Target, an Ig-like domain-containing protein: MAKTAKQRKRSMAGFVGANGGTPLAPENSAAPEVTGTAQVGEELTASAGTWTGRPAPSLSYQWNRDGEPISGATANTYEPIEDDVGSPLTVTVTAANWSGTAAETSDPTANVAAAA

Starting binder, a 125-residue nanobody (VHH): DVQLVESGGGLVNPGGSLRLSCAASGRSISNKIMGWFRQAPGKEREFVVAITWSGKTTDAVSLEGRFTISRDNAKNTVYLQINSLRPEDTAVYYCASLRPTGYRFGKDESDYEYWGQGTLVTVSS

Computed backbone of the complex, before any changes:
Amino acid sequence: MAKTAKQRKRSMAGFVGANGGTPLAPENSAAPEVTGTAQVGEELTASAGTWTGRPAPSLSYQWNRDGEPISGATANTYEPIEDDVGSPLTVTVTAANWSGTAAETSDPTANVAAAA
Amino acid sequence: DVQLVESGGGLVNPGGSLRLSCAASGRSISNKIMGWFRQAPGKEREFVVAITWSGKTTDAVSLEGRFTISRDNAKNTVYLQINSLRPEDTAVYYCASLRPTGYRFGKDESDYEYWGQGTLVTVSS
């Protein structure tokens, strides 16, 4: 028999960190996705993907031009510009909580087309 | 989640050429920036070359353009063409994928998250 199996004083609150309260670092179970038309002047939208973690992690975004972070492009939407033409775009979502951080990058879009 | 397996290593004569393959499984590498590193006996693992998913590349300047990376996303595979082989190119060659937050052409091994087991290239002296 476990020595302290029957009580709150068996360190239920402090015991082994309690199963439901154990801190968990973020992990990704479904990648972020980009929707919209990859074309100058058209708005792209990032879905965050699916993340686990305790406490629930905070999410942040970074849009990338063929793997190069686009300075200032940190919203969950992005409107391609002329410099993007010919490059695929991705979004990296970073999840963070007290226990750690994790990141995942979307599949690339088609190469950005010039304005219509 | 990505498993990388290098192949194509072996013994070659100086001045020869060799093509290494890095087959990926578990997940597609189409959204990964991929690189090659090498480790000569008694040395630290060093950057050789990397490629974005659009096909842009960078290599270590000291290799004088003798190393060319390419990718075939349909086969989930990355290749390394090594030309004009020299005895100092003798090393274990490793394929690796860049971390999601890594610098586009990161040259430090800490920038890369998944690694293969390596394939040995020996250039006779």
């Amino acid at each position: 028999m476990a020595k302290t199996a029957k009580q709150r004083k068996r360190s239920m609150a402090g015991f082994v960190g309690a199963n439901g309260g154990t801190p968990l670092a973020p992990e990704n179970s479904a990648a972020p996705e980009v929707t919209g038309t990859a074309q100058v002047g058209e708005e792209l939208t990032a879905s965050a993907g699916t993340w686990t973690g305790r406490p629930a992690p905070s999410l942040s975004y970074q849009w990338n031009r063929d793997g190069e972070p686009i300075s200032g492009a940190t919203a969950n939407t992005y409107e391609p510009i002329e410099d993007d033409v010919g490059s695929p775009l991705t979004v990296t979502v970073t999840a963070a909580n007290w226990s750690g951080t994790a990141a995942e990058t979307s599949d690339p879009t088609a190469n950005v087309a010039a304005a219509a | 989640d990505v498993q990388l397996v290098e192949s194509g290593g072996g013994l070659v004569n100086p001045g020869g050429s060799l093509r290494l393959s890095c087959a990926a499984s578990g997940r597609s590498i189409s959204n990964k920036i991929m690189g090659w590193f090498r480790q000569a006996p008694g040395k630290e693992r060093e950057f050789v070359v990397a490629i974005t998913w659009s096909g842009k590349t960078t290599d270590a300047v000291s290799l004088e353009g003798r190393f060319t990376i390419s990718r075939d996303n349909a086969k989930n595979t990355v290749y390394l063409q090594i030309n004009s082989l020299r005895p100092e190119d003798t090393a274990v060659y490793y394929c690796a994928s860049l971390r999601p937050t890594g610098y586009r052409f990161g040259k430090d091994e800490s920038d890369y998250e998944y690694w293969g087991q390596g394939t040995l290239v020996t250039v006779s002296s």

The site combines strand residues of the target, including Thr90, Thr92 and Ala103 to Thr105, with neighboring loops that carry Asp66 to Pro69, Pro88 and Pro108. Asp66, Glu68 and Glu104 give it an acidic character. Numbering is sequential along each chain, without an antibody scheme. Every structure and outcome here is computed, with no affinity measurement behind it.

The starting binder uses all three CDR loops. In CDR1, Arg27 forms a salt bridge with target Glu104, and Asn31 hydrogen-bonds to the Thr105 backbone. In CDR2, Thr52 and Ser54 hydrogen-bond to target Asp66, with Trp53 packed between them. In CDR3, Pro100 rests on target Ala103 and Glu104, while Arg104 pairs with Asp66 and Glu68.

## Variant 1

N31H+R104T is strongly disfavored by the calculation relative to the starting design. Binder Asn31 had bonded to the target's Thr105 backbone, and binder Arg104 had formed salt bridges with Asp66 and Glu68. Histidine changes the hydrogen-bond geometry, and threonine is short and neutral. The variant has no reliable pose, and either replacement could be responsible.

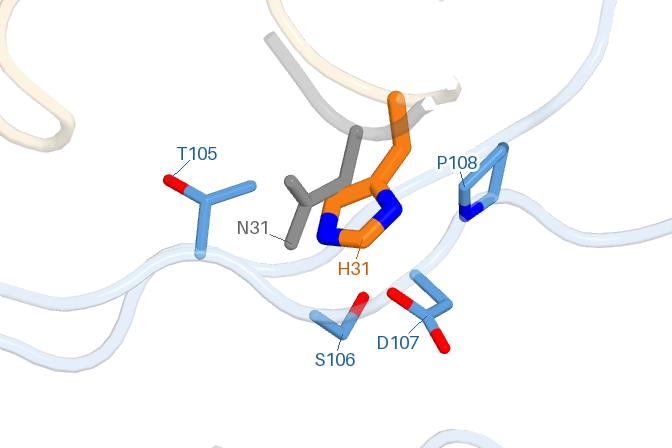
N31H overlaid on the earlier pose near target Thr105 to Pro108, with the old side chain gray, the new one orange and target residues blue. Only one of the repeated predictions is pictured each time, with dashes for its possible hydrogen bonds; the text counts only contacts that most of the models share.

## Variant 2

R27Y+S54R is predicted to impair binding severely. Tyrosine cannot reproduce binder Arg27's salt bridge with target Glu104. Arginine might seem a good partner for target Asp66, but the small Ser54 already bonds to it while lying against Pro88, so a long chain may not fit. No dependable pose emerges to check this.

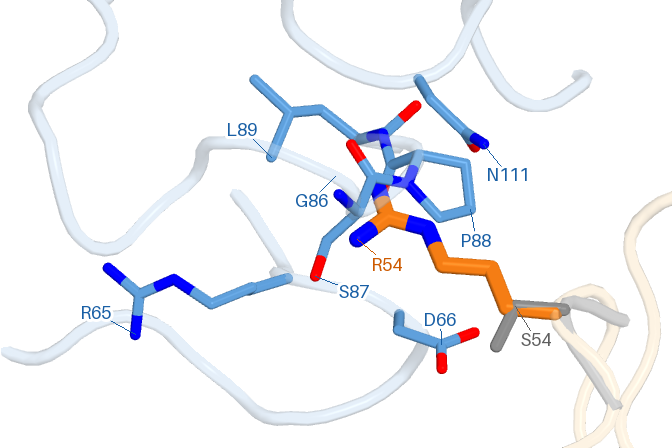
S54R overlaid on the earlier pose, near target Asp66, Ser87 and Pro88.

## Variant 3

By the score, S30M+R104H is far inferior. Binder Ser30 only grazed target Asp107 and Pro108, whereas Arg104 engaged Asp66 through Glu68. Methionine adds bulk at the rim, and histidine is shorter than arginine and mostly uncharged. With the binder's placement uncertain, the cause stays open.

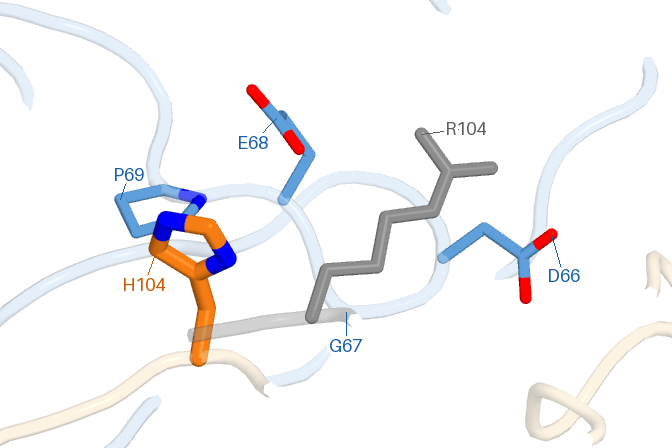
R104H overlaid on the earlier pose, beside target Asp66 to Pro69.

## Variant 4

The calculation disfavors S54A+Y103G. Alanine lacks the hydroxyl that binder Ser54 offered target Asp66, although its backbone could still bond. Binder Tyr103 had only brushed Glu68, but glycine may loosen CDR3. Both effects are plausible, and the variant yields no trustworthy pose.

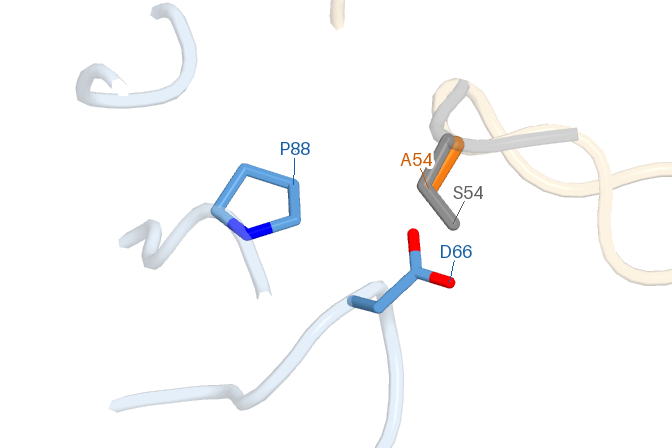
S54A with target Asp66 and Pro88.

## Variant 5

S30R+N31M is inferior by the score. Arginine brings a positive charge to a binder position that skimmed target Asp107, but methionine cannot make Asn31's side-chain hydrogen bond to the Thr105 backbone. That loss may matter more than any new attraction, though the new contacts cannot be resolved.

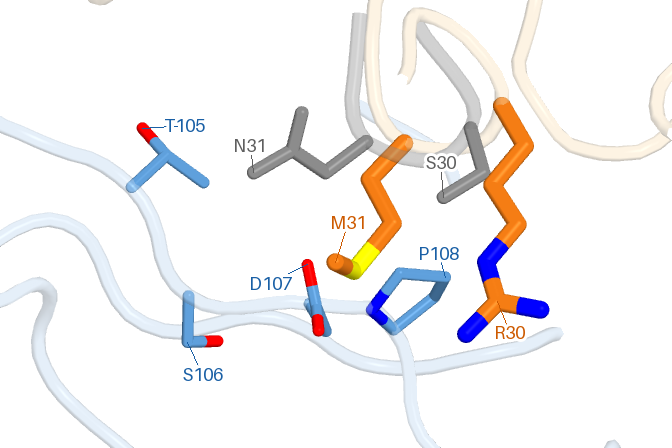
S30R+N31M overlaid on the earlier pose, alongside target Thr105 to Pro108.

## Variant 6

For R27P+I33N, the prediction is greatly impaired binding. Proline removes the charge that binder Arg27 presented to target Glu104 and constrains the CDR1 backbone. Asparagine makes binder position 33 polar where isoleucine lightly touched Gly67. No convincing pose is found, and the loop's own shape may suffer too.

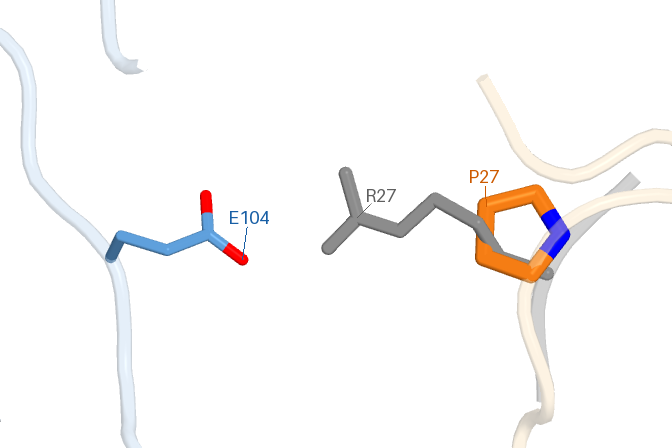
R27P overlaid on the earlier pose, opposite target Glu104.

## Variant 7

T52N+W53G is heavily disfavored by the calculation. Binder Thr52 had both bonded to and packed against target Asp66, while Trp53 covered Asp66, Gly67, Thr90 and Pro108. Asparagine stays polar but changes shape, and glycine leaves no side chain to pack. These changes may explain why no clear pose remains.

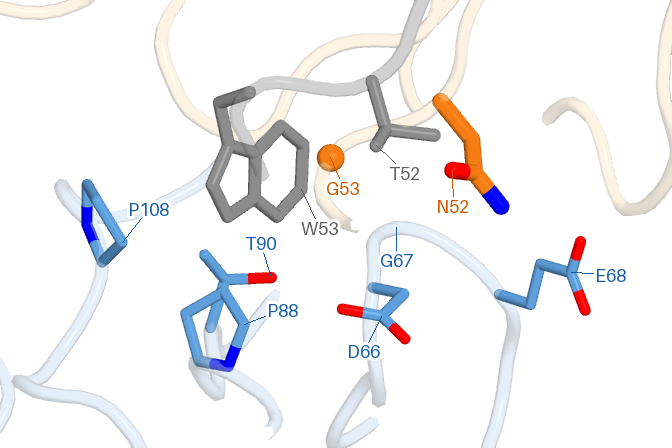
T52N+W53G with target Asp66, Gly67, Thr90 and Pro108.

## Variant 8

N31I+I33L scores as markedly inferior. Isoleucine offers no polar group to the target's Thr105 backbone, the partner of binder Asn31. Leucine at binder position 33 keeps the hydrophobic character near Gly67, so the lost hydrogen bond is the likelier cause. That is an inference, since the binder cannot be placed reliably.

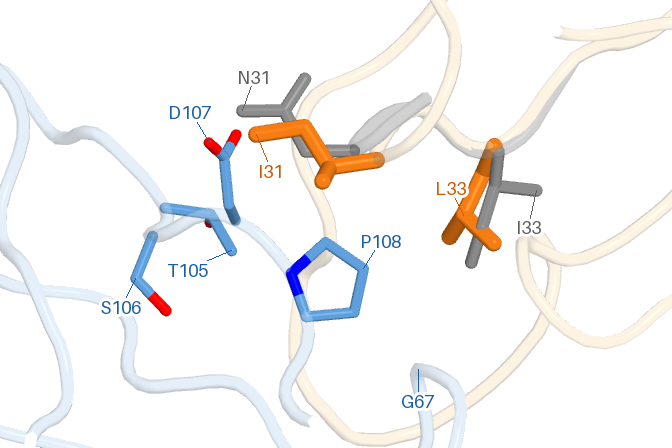
N31I+I33L overlaid on the earlier pose, near target Gly67, Thr105 and Ser106.

## Variant 9

Binding is predicted to be badly impaired by T52K+W53K. The lysines replace binder Thr52's short hydrogen bond to target Asp66 and Trp53's broad packing surface with long, flexible, charged chains. No credible pose results, which suggests that complementary charge alone cannot substitute for fit around Asp66.

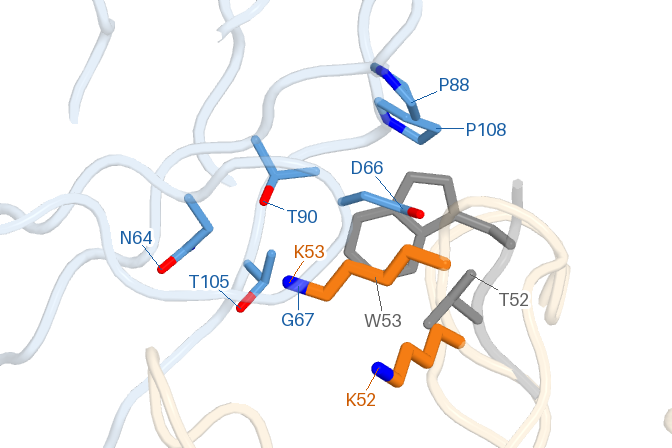
T52K+W53K overlaid on the earlier pose, around target Asp66, Gly67, Pro88 and Thr90.

## Variant 10

The calculation strongly disfavors N31L+S54D. Leucine resembles binder Asn31 in size but cannot hydrogen-bond to the target's Thr105 backbone through its side chain. Aspartate replaces Ser54's hydroxyl with a negative charge that probably repels target Asp66. The pose is again uncertain, and the starting design remains the best design so far.

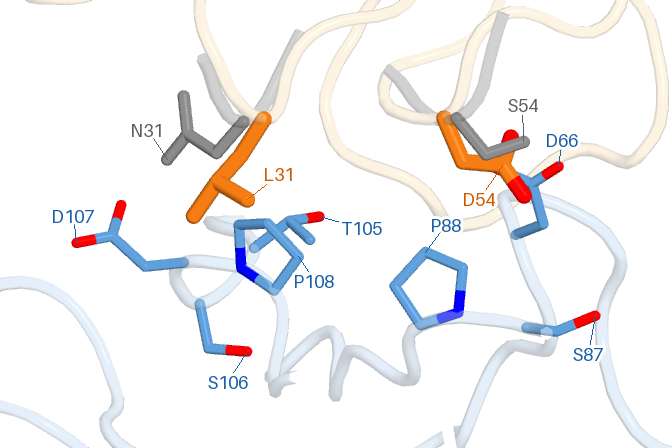
N31L+S54D overlaid on the earlier pose, near target Asp66, Pro88 and Thr105.

## Variant 11

W53L+R104I is predicted to improve binding greatly and becomes the best design so far. Binder Leu53 keeps tryptophan's packing on target Asp66 and Gly67, trades Thr90 and Pro108 for Pro88, and gains a backbone hydrogen bond to Asp66. Binder Ile104 gives up arginine's salt bridges and only skims Glu68 and Pro69.

Elsewhere in the binder, Asn31 gains a hydrogen bond to the target's Ser106 backbone and Ile33 packs on Gly67, while Pro100 loses contact with Glu104. The smaller side chains may let the loops settle more snugly, although neither can take the credit alone. The salt bridges at position 104 are evidently dispensable here, so their loss need not explain variants 1 and 3.

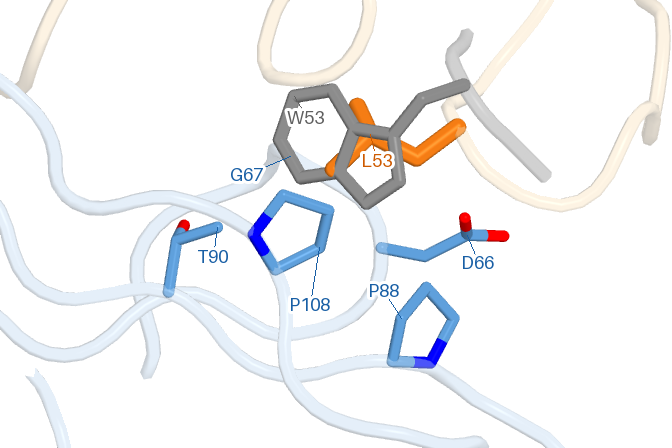
W53L with target Asp66, Gly67, Pro88, Thr90 and Pro108.

## Variant 12

T101Y is favored by the calculation over variant 11 and is carried forward. Binder Thr101 had packed on target Thr92, while the tyrosine makes no consistent target contact in this variant. The gain belongs to this single replacement, but the contacts do not explain it.

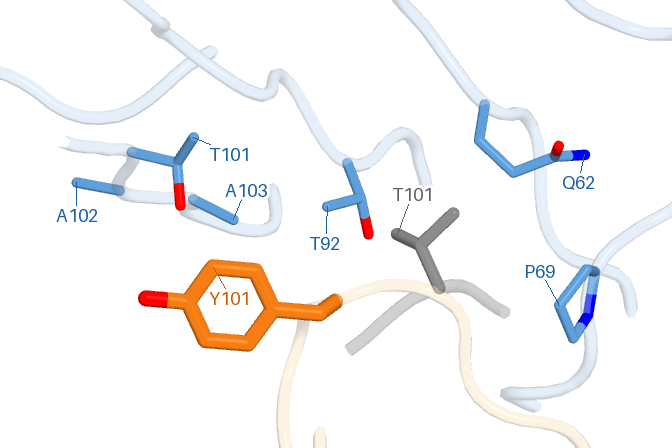
T101Y with target Gln62, Pro69, Thr92 and Ala103.

## Variant 13

Compared with variant 12, Y103F+F105R is inferior by the score. Binder Tyr103 had brushed target Pro69, and Phe105 had brushed Glu68. Neither new residue holds a stable contact, so the arginine gains no salt bridge. Such faint contacts say little about the decline.

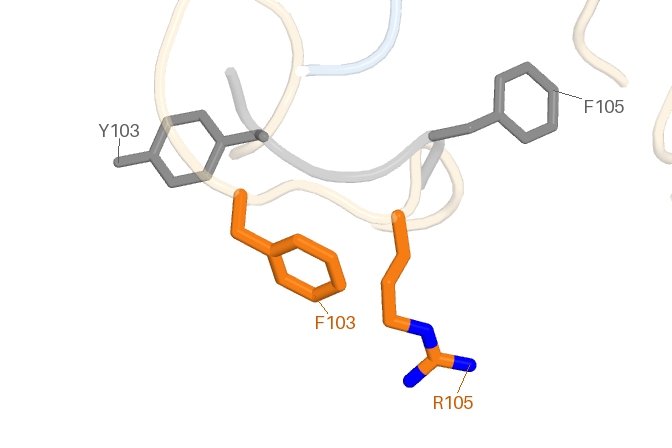
Y103F+F105R with the old binder overlaid on the new pose and no target residue close enough to draw.

## Variant 14

The score rates I33V+F105R superior to variant 12, and both replacements enter the best design so far. Binder Val33 keeps isoleucine's packing on target Gly67 but no longer reaches Glu68. Arg105, like the phenylalanine, only grazes Glu68. A smaller residue may sit more comfortably against this loop. Since F105R also occurs in variant 13, its partner replacement appears to matter, but its own effect is unknown.

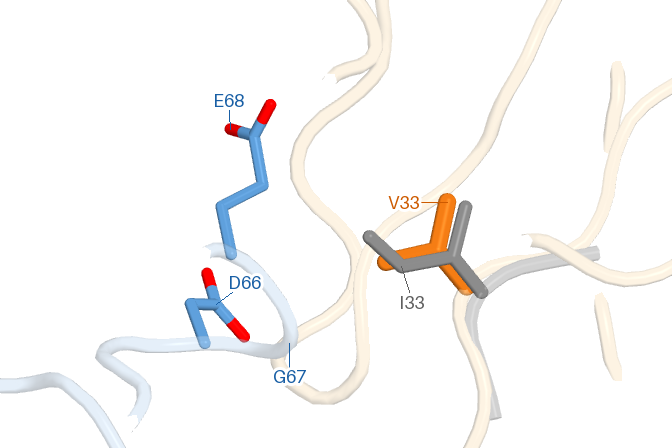
I33V beside target Asp66, Gly67 and Glu68.

## Variant 15

Against variant 14, N31Y+L53M is predicted to impair binding sharply. Binder Asn31 had bonded to the target backbone at Thr105 and Ser106, a geometry that bulky tyrosine is unlikely to match. Leu53 had packed on Asp66, Pro88 and Pro108, and methionine, though hydrophobic, is longer and more flexible. No reliable pose is available to separate the effects.

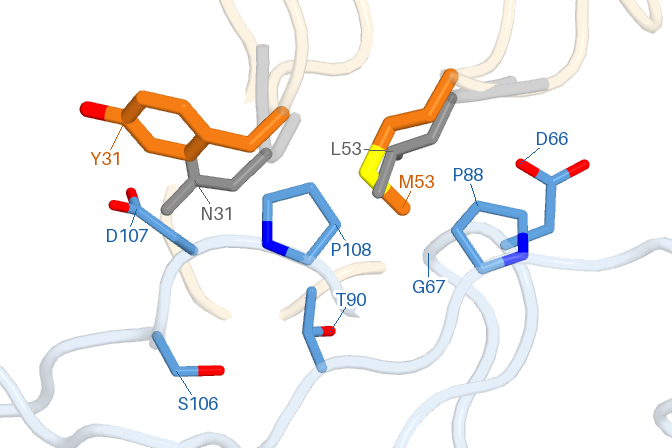
N31Y+L53M with target Asp66, Pro88, Ser106 and Pro108.

## Variant 16

G102Y+Y103R is far inferior to variant 14 by the score. Binder Gly102 had skimmed target Glu68 and Pro69, and Tyr103 had packed on Pro69. Both new residues make only glancing contact with Pro69, and binder Ile104 loses its backbone hydrogen bond to Glu68. Losing the glycine may reshape CDR3, while arginine is probably a poorer partner for a proline ring than tyrosine.

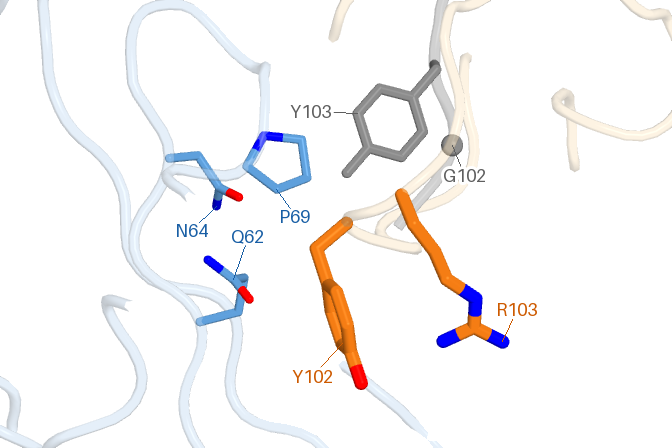
G102Y+Y103R with the old binder overlaid on the new pose, near target Gln62, Asn64 and Pro69.

## What the target wants

The best design overall is variant 14, carrying I33V+W53L+T101Y+R104I+F105R. The calculation strongly favors it over the start and models its interface with confidence.

Final binder: DVQLVESGGGLVNPGGSLRLSCAASGRSISNKVMGWFRQAPGKEREFVVAITLSGKTTDAVSLEGRFTISRDNAKNTVYLQINSLRPEDTAVYYCASLRPYGYIRGKDESDYEYWGQGTLVTVSS

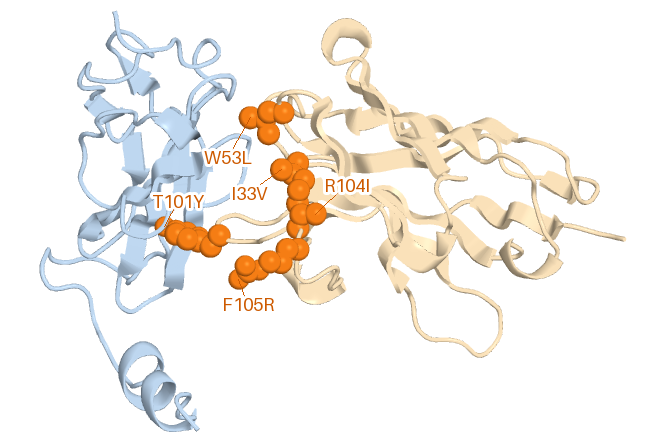
The final complex, with the target pale blue, the binder pale orange and side chains that differ from the start as orange spheres.

The predictions favor a close, uncharged fit around target Asp66. Binder Thr52 and Ser54 supply small hydroxyl side chains, and the backbones of Leu53 and Ser54 add hydrogen bonds. Leu53 also packs on target Pro88 and Pro108, while the compact Val33 covers Gly67.

In CDR1, they favor keeping Arg27 opposite target Glu104 and the small amide of Asn31 against the Thr105 and Ser106 backbone. Every variant that changes binder position 27, 31, 52 or 54 fares worse, though always with a second replacement present.

In CDR3, the favored pattern is mostly packing. Binder Pro100 rests on target Ala103, Tyr103 lies on Pro69, and Ile104 packs on Glu68 and bonds to it through its own backbone. In the final model, Tyr101 also packs on target Gln62 and Thr92 and hydrogen-bonds to Thr94, contacts not established in variant 12.

The predictions argue against bulky or nonpolar residues at binder position 31, charged ones at 52 to 54, glycine at 53, and disturbing Gly102 and Tyr103. Although the site is acidic, they favor shape and well-placed hydrogen bonds over simply adding positive charge.